# Reshaping a Minibinder Against a DUF218 Domain Protein

The target is a DUF218 domain-containing protein, and the sequence shown may be only one domain of it. The binder is a 71-residue minibinder.

Target sequence: MDAAHDTDRPDEAILILGAAVWPGERPSPTLKRRTEMAARLWHAGRGRAVIPCGGLGRHPPSEAEVMRRLLIAAHVPAEAIHLEDRSVRTGENIRFAQPILARLSLGRALIVTDRYHLPRVRLLARRAGLRADVAAPPLRGGRIWPQIKGALREIAAYGVALLGFRN

Starting binder: DDDDDEVERRMVMMMLMIMVVVLSDDDEDGNYGENIDILRFLTRRAKEKLGDPELVALGEFLTRKAKEKAQ

Structure prediction before any mutation:
């Protein structure tokens, strides 16, 4: 099956938000699932470029580099892949991707992350002035405990934002 | 004021307990910097507004744990 890239969004890039790299330069299941979703979106014709985001965490290499390896193995052209490999926070994923988008003359992002992350990702994109849509791997086939932990962390992050407004 | 402080104390305590769970084992998310940011805010709030040394101690412990996971 051969499909051309979707021309309805000519200025779109796929932005993949990072997740943990495990010992042995292995993607965590979360990182792998996000990257595989991004590869599927690319092959379905979304995006003019793919921007894996995420710097060095606890284990080398950077999250972006591990994602690049996965994207290449999934037959995304190397020329389409542009790394943001310095961020250690979700806001930095978005903020540091913006110069890359500008260099590529792309003004719109399709942000790939998990469902629990979407409210904060939408907020951060809005604050950054980034036109963005979101996509997430299906909950089916994913591990439940990481989803629960992610959702709990988002509750704590929201509570912090709430207390900050009471200043 | 005292009622507001008690509500905030309960919120800070609840969020720190959530972070105990978040930091309890291997993390697939790689949100190390954000975990640290959350914990620093909560610890500062416990110290400066609430004056609660037990919450400060918990926050400082969790911050060290989060930093270890980030290294």
């Amino acid at each position: 099956m051969d499909a051309a890239h979707d021309t309805d969004r000519p200025d779109e890039a796929i932005l993949i938000l990072g997740a943990a790299v495990w010992p042995g330069e292995r993607p965590s299941p979360t990182l792998k699932r996000r990257t595989e979703m991004a590869a599927r979106l690319w092959h379905a014709g979304r995006g003019r470029a793919v921007i894996p985001c995420g710097g060095l965490g606890r284990h080398p290499p950077s999250e972006a580099e591990v994602m690049r390896r996965l994207l290449i193995a999934a037959h995304v052209p190397a020329e389409a892949i542009h790394l943001e490999d310095r961020s250690v926070r979700t806001g930095e994923n978005i903020r540091f991707a913006q110069p890359i988008l500008a260099r590529l003359s792309l003004g719109r992002a399709l942000i790939v992350t998990d469902r629990y992350h979407l409210p904060r990702v939408r907020l951060l994109a809005r604050r950054a002035g980034l036109r963005a849509d979101v996509a997430a791997p299906p909950l089916r086939g994913g591990r439940i405990w990481p989803q629960i932990k992610g959702a709990l962390r988002e509750i704590a992050a929201y509570g912090v934002a709430l207390l900050g407004f009471r200043n | 004021d005292d009622d507001d402080d008690e509500v905030e104390r309960r919120m800070v305590m609840m969020m720190l307990m959530i972070m105990v769970v978040v930091l309890s084992d291997d993390d697939e998310d790689g949100n190390y910097g954000e975990n640290i940011d959350i914990l620093r805010f909560l610890t500062r709030r416990a110290k400066e507004k609430l004056g609660d040394p037990e919450l400060v101690a918990l926050g400082e412990f969790l911050t060290r744990k989060a930093k270890e996971k980030a290294q």

All structures and binding effects here come from computer modelling, not from measurements, so whether any of these designs really binds is unknown.

## The loop between helices 1 and 2

Q: Binder Glu28 sits in the loop after helix 1. Its side chain forms a salt bridge with target Arg143 and hydrogen-bonds to Thr30, while its backbone bonds to Ala20 and Ser28. It also packs against Trp22, Ser28, Pro29 and Pro146. What happens with p.Glu28Arg?

A: The substitution is expected to hurt, so the working design stays as it was. Arg28 keeps its packing on target Trp22 and gains a backbone hydrogen bond there, but the rest of the old network is gone. A likely reason is charge: a positive side chain cannot pair with Arg143 and would tend to be repelled by it.

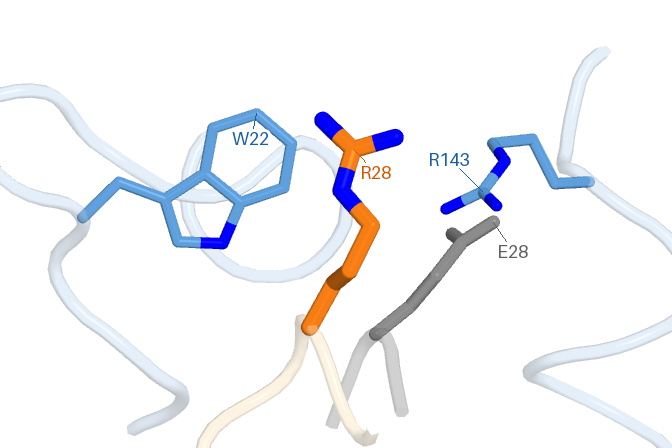
Close-up of p.Glu28Arg with target Trp22 and Arg143, the old binder laid onto the new pose; the old side chain is gray, the new one orange and the target's residues blue. The close-ups each come from a single predicted structure, whose polar contacts are dashed; a bond that most other predictions lack is treated as absent in the text.

Q: The next mutant carries two substitutions, p.Ser24Glu near the end of helix 1 and p.Gly33Gln in helix 2. Ser24 only grazes target Trp145, and Gly33 only grazes Arg89. Do larger, polar side chains change anything?

A: Together they are predicted to be beneficial, and this mutant becomes the working design. Gln33 now packs against target Val88 and Arg89, whereas Glu24 makes no lasting contact and the neighboring Asp25 loses its salt bridge with Lys149. The extra reach of glutamine over glycine may contribute, but the pair was modelled together, so neither substitution can claim the gain.

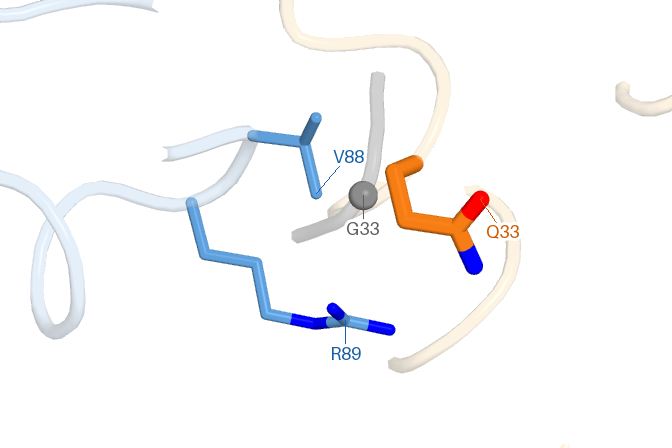
Close-up of p.Gly33Gln with target Val88 and Arg89.

Q: Binder Asp27, just before Glu28 in the loop, makes only slight contact with target Ala20. What does the rigid residue in p.Asp27Pro do here?

A: This one is predicted to be deleterious, and the working design is kept. Pro27 gains a backbone hydrogen bond to target Trp22, yet its neighbors lose more familiar partners: Glu28 gives up its backbone bonds to Ala20 and Ser28, and Asp29 its salt bridge with target Arg34. The cost probably lies in those disturbed neighbors rather than in the little that Asp27 itself was touching.

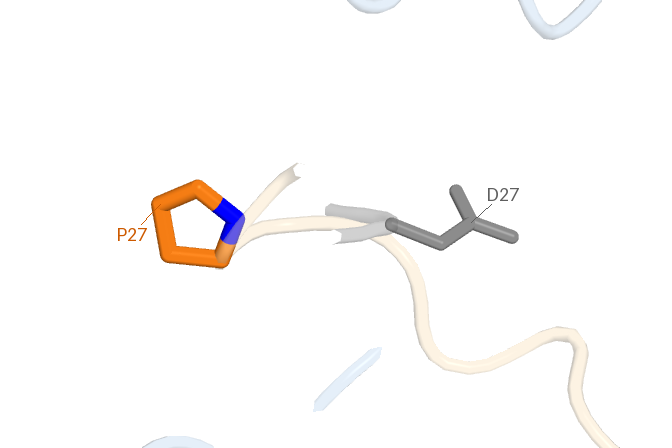
Close-up of p.Asp27Pro, the old binder laid onto the new pose, with no target residue close enough to be drawn.

## The greasy face of helix 1

Q: Met15, midway along helix 1, packs on target Ala156, Gly159 and Leu163. Asn35, in helix 2, lightly touches Arg153. How does the mutant with both p.Met15Ser and p.Asn35Gln fare?

A: It is expected to hurt binding, so nothing is carried forward. Ser15 keeps only faint contact with Ala156 and Gly159 and none with Leu163, while Gln35 packs on Arg153 more fully than asparagine did. Nearby, Glu34 loses its salt bridge with that same arginine. Trading a long, greasy side chain for a small polar one is a plausible cost, though the two substitutions are not separated.

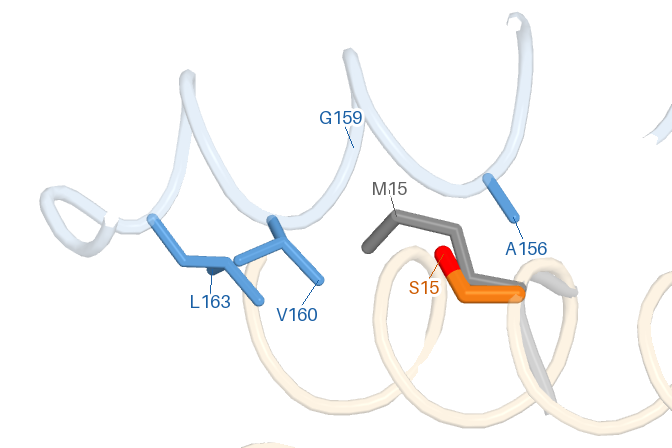
Close-up of p.Met15Ser with target Ala156, Gly159, Val160 and Leu163.

Q: One turn further along helix 1, Ile18 packs on target Leu152 and Ile155. Would the slightly smaller p.Ile18Val do as well?

A: Apparently not: the substitution is predicted to be deleterious, and isoleucine stays. Val18 still packs on Leu152 but no longer reaches Ile155, although Met19 next door picks up Ala156. The lost greasy contact with Ile155 may explain the result.

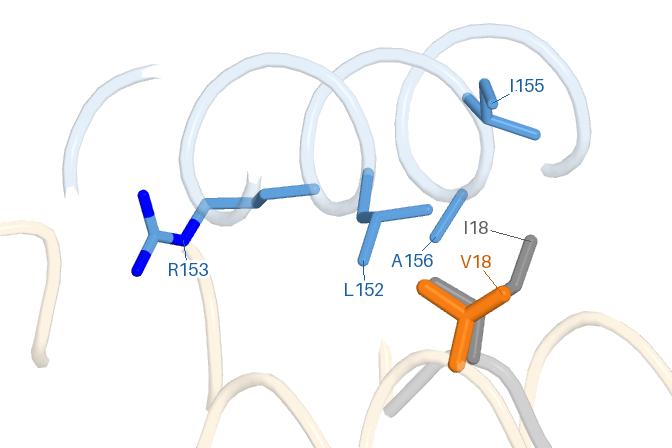
Close-up of p.Ile18Val with target Leu152, Arg153, Ile155 and Ala156.

## The acidic entry to helix 2

Q: Asp29, in the loop, forms a salt bridge with target Arg34 and hydrogen-bonds to Tyr116. Glu34, in helix 2, forms salt bridges with Arg120 and Arg153, hydrogen-bonds to Thr90 and packs on Arg89. Can p.Asp29Met and p.Glu34Tyr replace these polar links with bulk?

A: The mutant is expected to hurt, and the working design stands. Met29 packs on target Lys149 and Arg153 instead. Tyr34 lies against Arg120, Ala157, Phe165 and Asn167. There is no shortage of new contact, but two negative charges that faced arginines are gone, which is a likely cost. The pair alone cannot say which loss matters more.

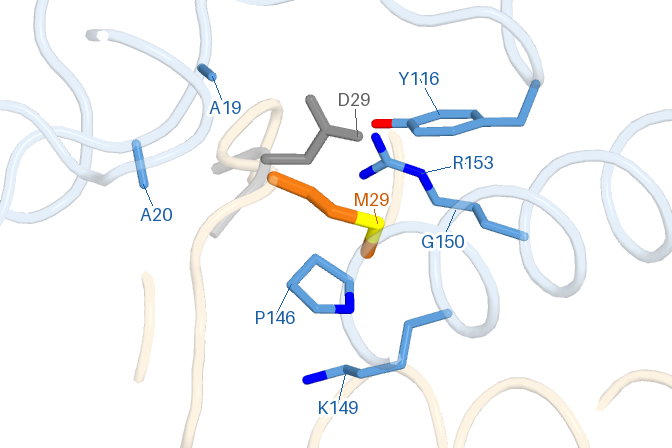
Close-up of p.Asp29Met with target Ala19, Ala20, Tyr116, Pro146, Lys149, Gly150 and Arg153.

Q: What if Glu34, with those same links to Arg120, Arg153, Thr90 and Arg89, is changed by itself, to the large aromatic of p.Glu34Trp?

A: Again the prediction is deleterious, this time with position 34 isolated, and glutamate remains. Trp34 packs on target Arg153 and Ala157 but has no salt bridge to offer and loses the hydrogen bonds to Thr90. Aromatic surface seems a poor substitute for a negative charge beside these arginines.

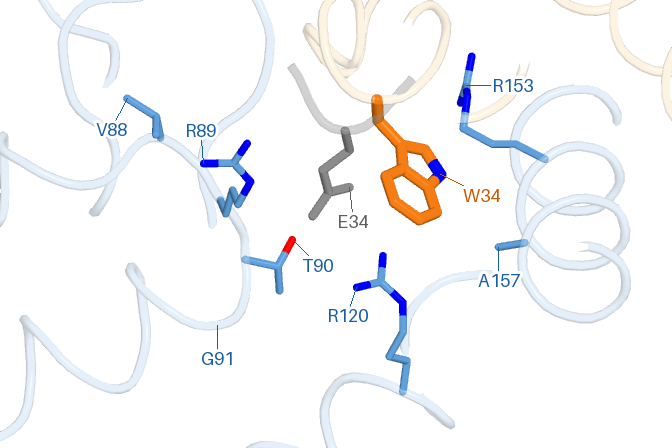
Close-up of p.Glu34Trp with target Val88, Arg89, Thr90, Gly91, Arg120, Arg153 and Ala157.

## The outer contacts of both helices

Q: Two helix 2 residues change next. Tyr32 packs on target Arg58, and Phe41 packs on Val160, Leu163 and Gly164. What do p.Tyr32Gln and p.Phe41Met do together?

A: They are expected to hurt, so both aromatics are retained. Gln32 only skims Arg58, and Met41 holds on to Val160 but loses Leu163 and Gly164. Met11, in helix 1, also lets go of Leu163. Less aromatic surface against the target is a reasonable explanation, but the shares of the two positions remain unknown.

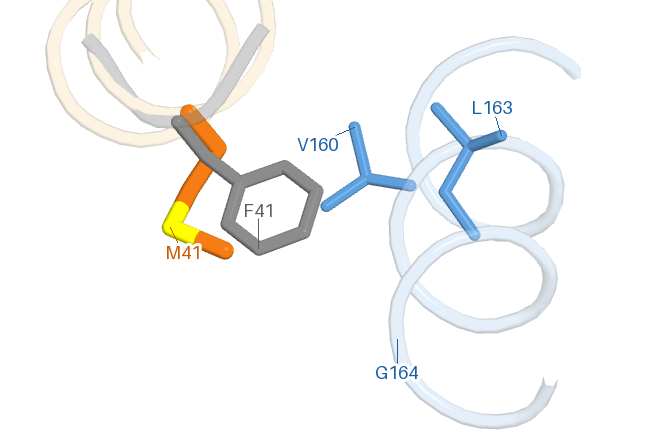
Close-up of p.Phe41Met with target Val160, Leu163 and Gly164.

Q: Glu8, near the start of helix 1, packs on target Leu163, while Gln33 packs on Val88 and Arg89. How does the double mutant p.Glu8Arg, p.Gln33Val perform?

A: It is predicted to be deleterious, leaving the working design unchanged. Val33 touches the same two target residues as glutamine did, whereas Arg8 finds no lasting contact. Arg45, in helix 2, also loses its hydrogen bond to the backbone of Leu163. The weakened contact around Leu163 may be part of the cost, but this mutant does not separate the substitutions.

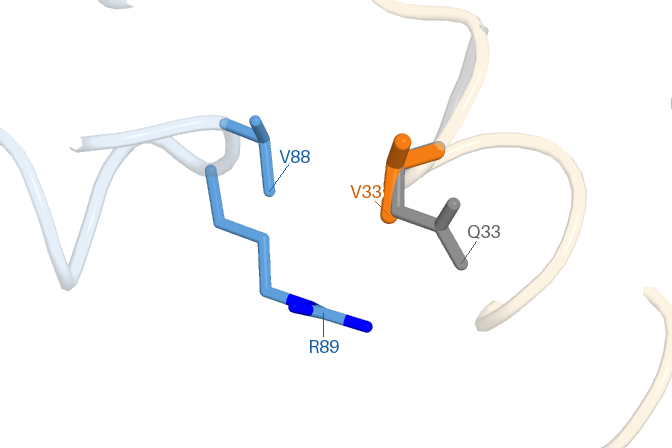
Close-up of p.Gln33Val with target Val88 and Arg89.

Q: Does p.Glu8Arg, made alone and giving up the same packing on target Leu163, behave differently?

A: No, it too is expected to hurt, and Glu8 is kept. Arg8 makes no steady contact, and Met11, Met15 and Arg45 all lose their packing on Leu163. Asp29 does gain a backbone hydrogen bond to Ala20. The reversed charge has no clear partner here, so the wider loss at Leu163 is the more likely explanation.

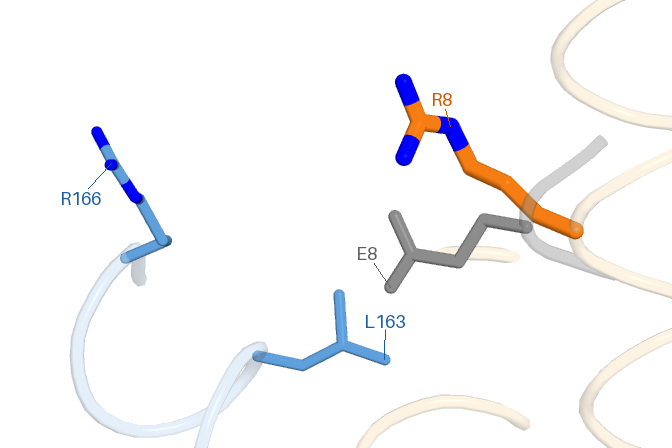
Close-up of p.Glu8Arg with target Leu163 and Arg166.

## Helix 1 and the loop, revisited

Q: Ile18 packs on target Leu152 and Ile155. Can this spot accept a charge, as in p.Ile18Glu?

A: The substitution is predicted to be deleterious, and isoleucine stays in the working design. Glu18 still packs on both residues, so contact alone does not account for the drop. Placing a negative charge against two greasy side chains probably does.

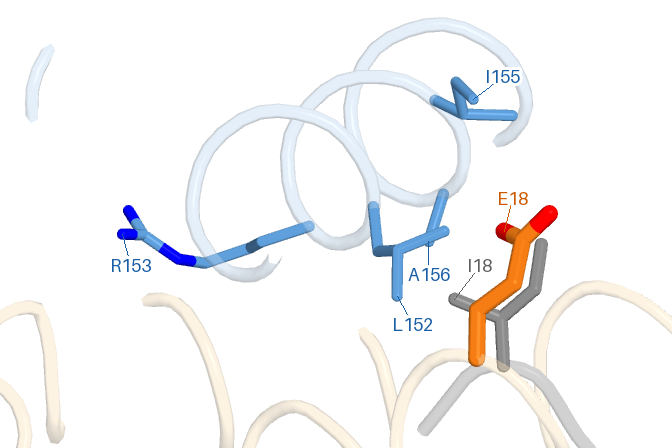
Close-up of p.Ile18Glu with target Leu152, Arg153, Ile155 and Ala156.

Q: Glu28 still holds its salt bridge with target Arg143, its bonds to Ala20, Ser28 and Thr30, and its packing around Trp22. Does p.Glu28Lys, with a different positive side chain, fit?

A: It is expected to hurt, so glutamate remains. Lys28 packs only on Trp22, and Asp29 loses its links to target Arg34 and Tyr116. As with arginine, a positive charge near Arg143 is the likely problem.

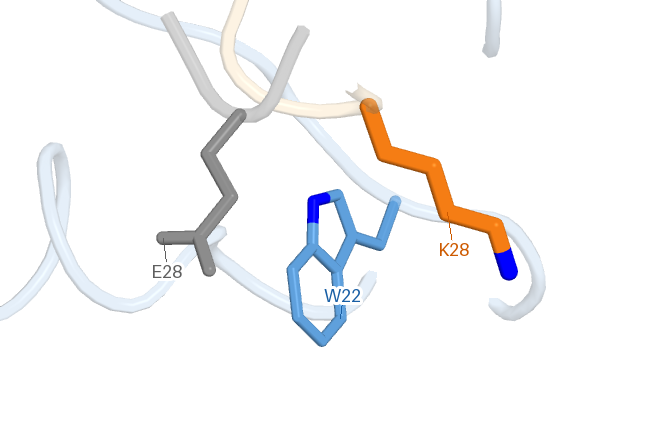
Close-up of p.Glu28Lys with target Trp22, the old binder laid onto the new pose.

Q: What if the charge at position 28 is kept but the side chain shortened? This mutant joins p.Glu28Asp, at the same loop network, with p.Asp37Asn in helix 2, where Asp37 forms a salt bridge with target Arg89.

A: The pair is predicted to be strongly deleterious, and neither substitution is adopted. Asp28 preserves the salt bridge with Arg143 and the bonds to Ala20, Ser28 and Thr30, but loses its packing on Trp22 and Pro146. Asn37 has no steady contact at all. A shorter side chain at 28 and a missing charge at 37 could each contribute; the mutant cannot apportion the damage.

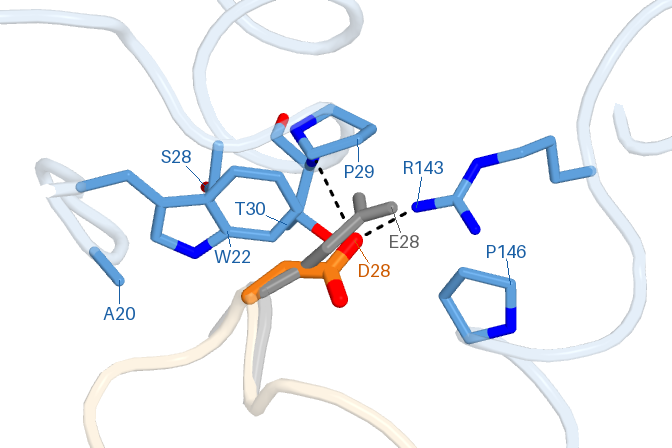
Close-up of p.Glu28Asp with target Ala20, Trp22, Ser28, Pro29, Thr30, Arg143 and Pro146.

Q: Proline often disturbs helices. What does p.Ile18Pro do in helix 1, where Ile18 packs on target Leu152 and Ile155?

A: It is expected to help by a large margin, and it becomes part of the working design. Pro18 keeps contact with both Leu152 and Ile155, Met19 gains Arg153 and Ala156, and Val21 gains Leu152. In exchange, Glu8 and Met11 lose their packing on Leu163. An uncharged, greasy residue suits this patch, but the contacts do not explain why proline should beat isoleucine by so much.

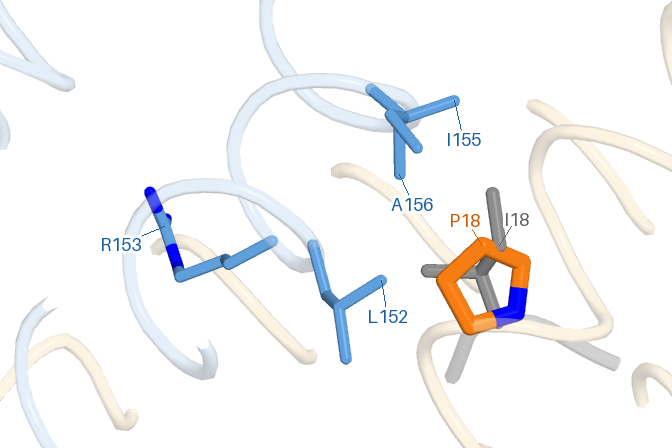
Close-up of p.Ile18Pro with target Leu152, Arg153, Ile155 and Ala156.

## Helix 2 and the Leu152 patch

Q: Leu42, in helix 2, packs on target Val160. Is the more flexible p.Leu42Met an equal replacement?

A: The prediction is deleterious, and leucine is kept. Met42 packs on the same valine, and no other listed contact changes, so the contacts offer no explanation.

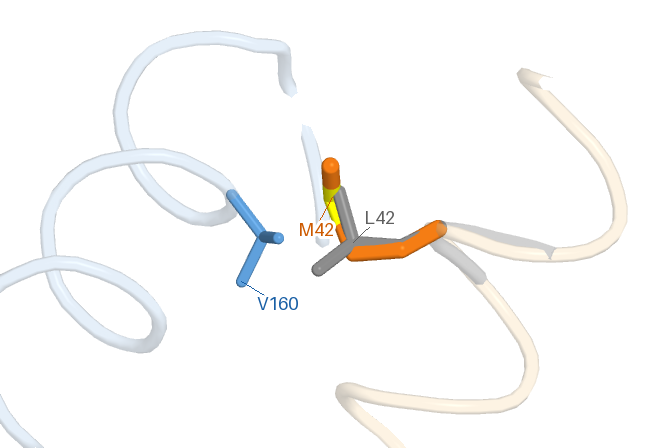
Close-up of p.Leu42Met with target Val160.

Q: The working design now has Pro18 on target Leu152 and Ile155, and Asp27 lightly touching Ala20 and Lys149. What follows from p.Pro18Asp combined with p.Asp27Asn?

A: This mutant is expected to hurt badly, and the working design is unchanged. Asp18 keeps Leu152 but loses Ile155, while Asn27 adds only a faint touch on Trp22. Met19 also loses its packing on Arg153. A negative charge in a greasy patch is a likely cost, as it was with glutamate, though the contribution of Asn27 is not isolated.

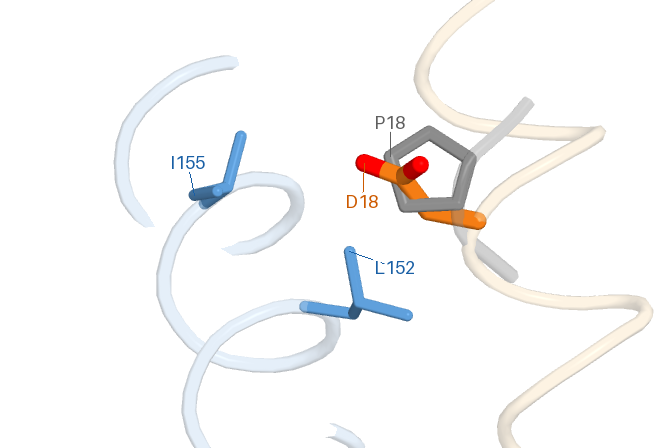
Close-up of p.Pro18Asp with target Leu152 and Ile155.

The overall best is therefore the mutant that combines p.Ser24Glu, p.Gly33Gln and p.Ile18Pro, with a large predicted gain over the start.

Final binder: DDDDDEVERRMVMMMLMPMVVVLEDDDEDGNYQENIDILRFLTRRAKEKLGDPELVALGEFLTRKAKEKAQ

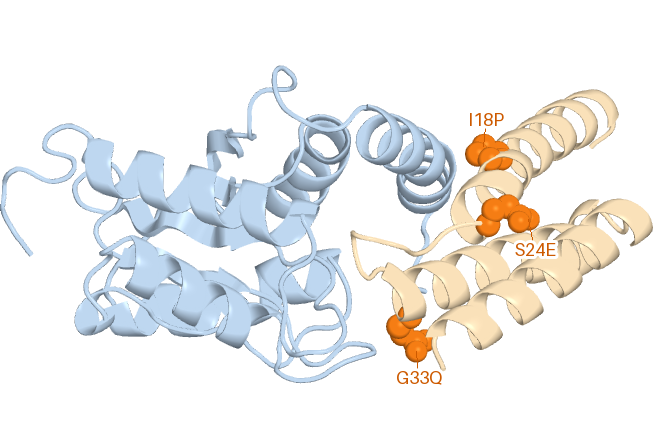
The whole final complex, target pale blue and binder pale orange, with the side chains that differ from the start as orange spheres.

## What this target wants from a binder

The predictions favor acidic side chains facing the target's arginines. Position 28 carries much of the loop contact and favors glutamate: arginine and lysine are both predicted to be worse, and aspartate fares badly, though only alongside a change at 37. Position 34 also favors glutamate, since tryptophan alone is expected to hurt. Asp29 and Asp37 make similar charged contacts, but their substitutions were never modelled alone.

Along helix 1, position 18 favors an uncharged, greasy residue that reaches both Leu152 and Ile155, with proline clearly preferred. That is no general license for proline, which is predicted to hurt at position 27. Met15 looks useful against Ala156, Gly159 and Leu163, but its evidence comes from a double mutant. Glu8 is favored over arginine, even though its contact with Leu163 disappears in the best design.

On helix 2, leucine is favored at 42, and aromatics look sensible at 32 and 41, with the same caution about paired changes. Glutamine at 33 belongs to a helpful pair, and whether valine would serve equally well there is unresolved. The things to avoid are positive charge near Arg143, negative charge against Leu152 and Ile155, and the assumption that more packing can make up for a lost salt bridge.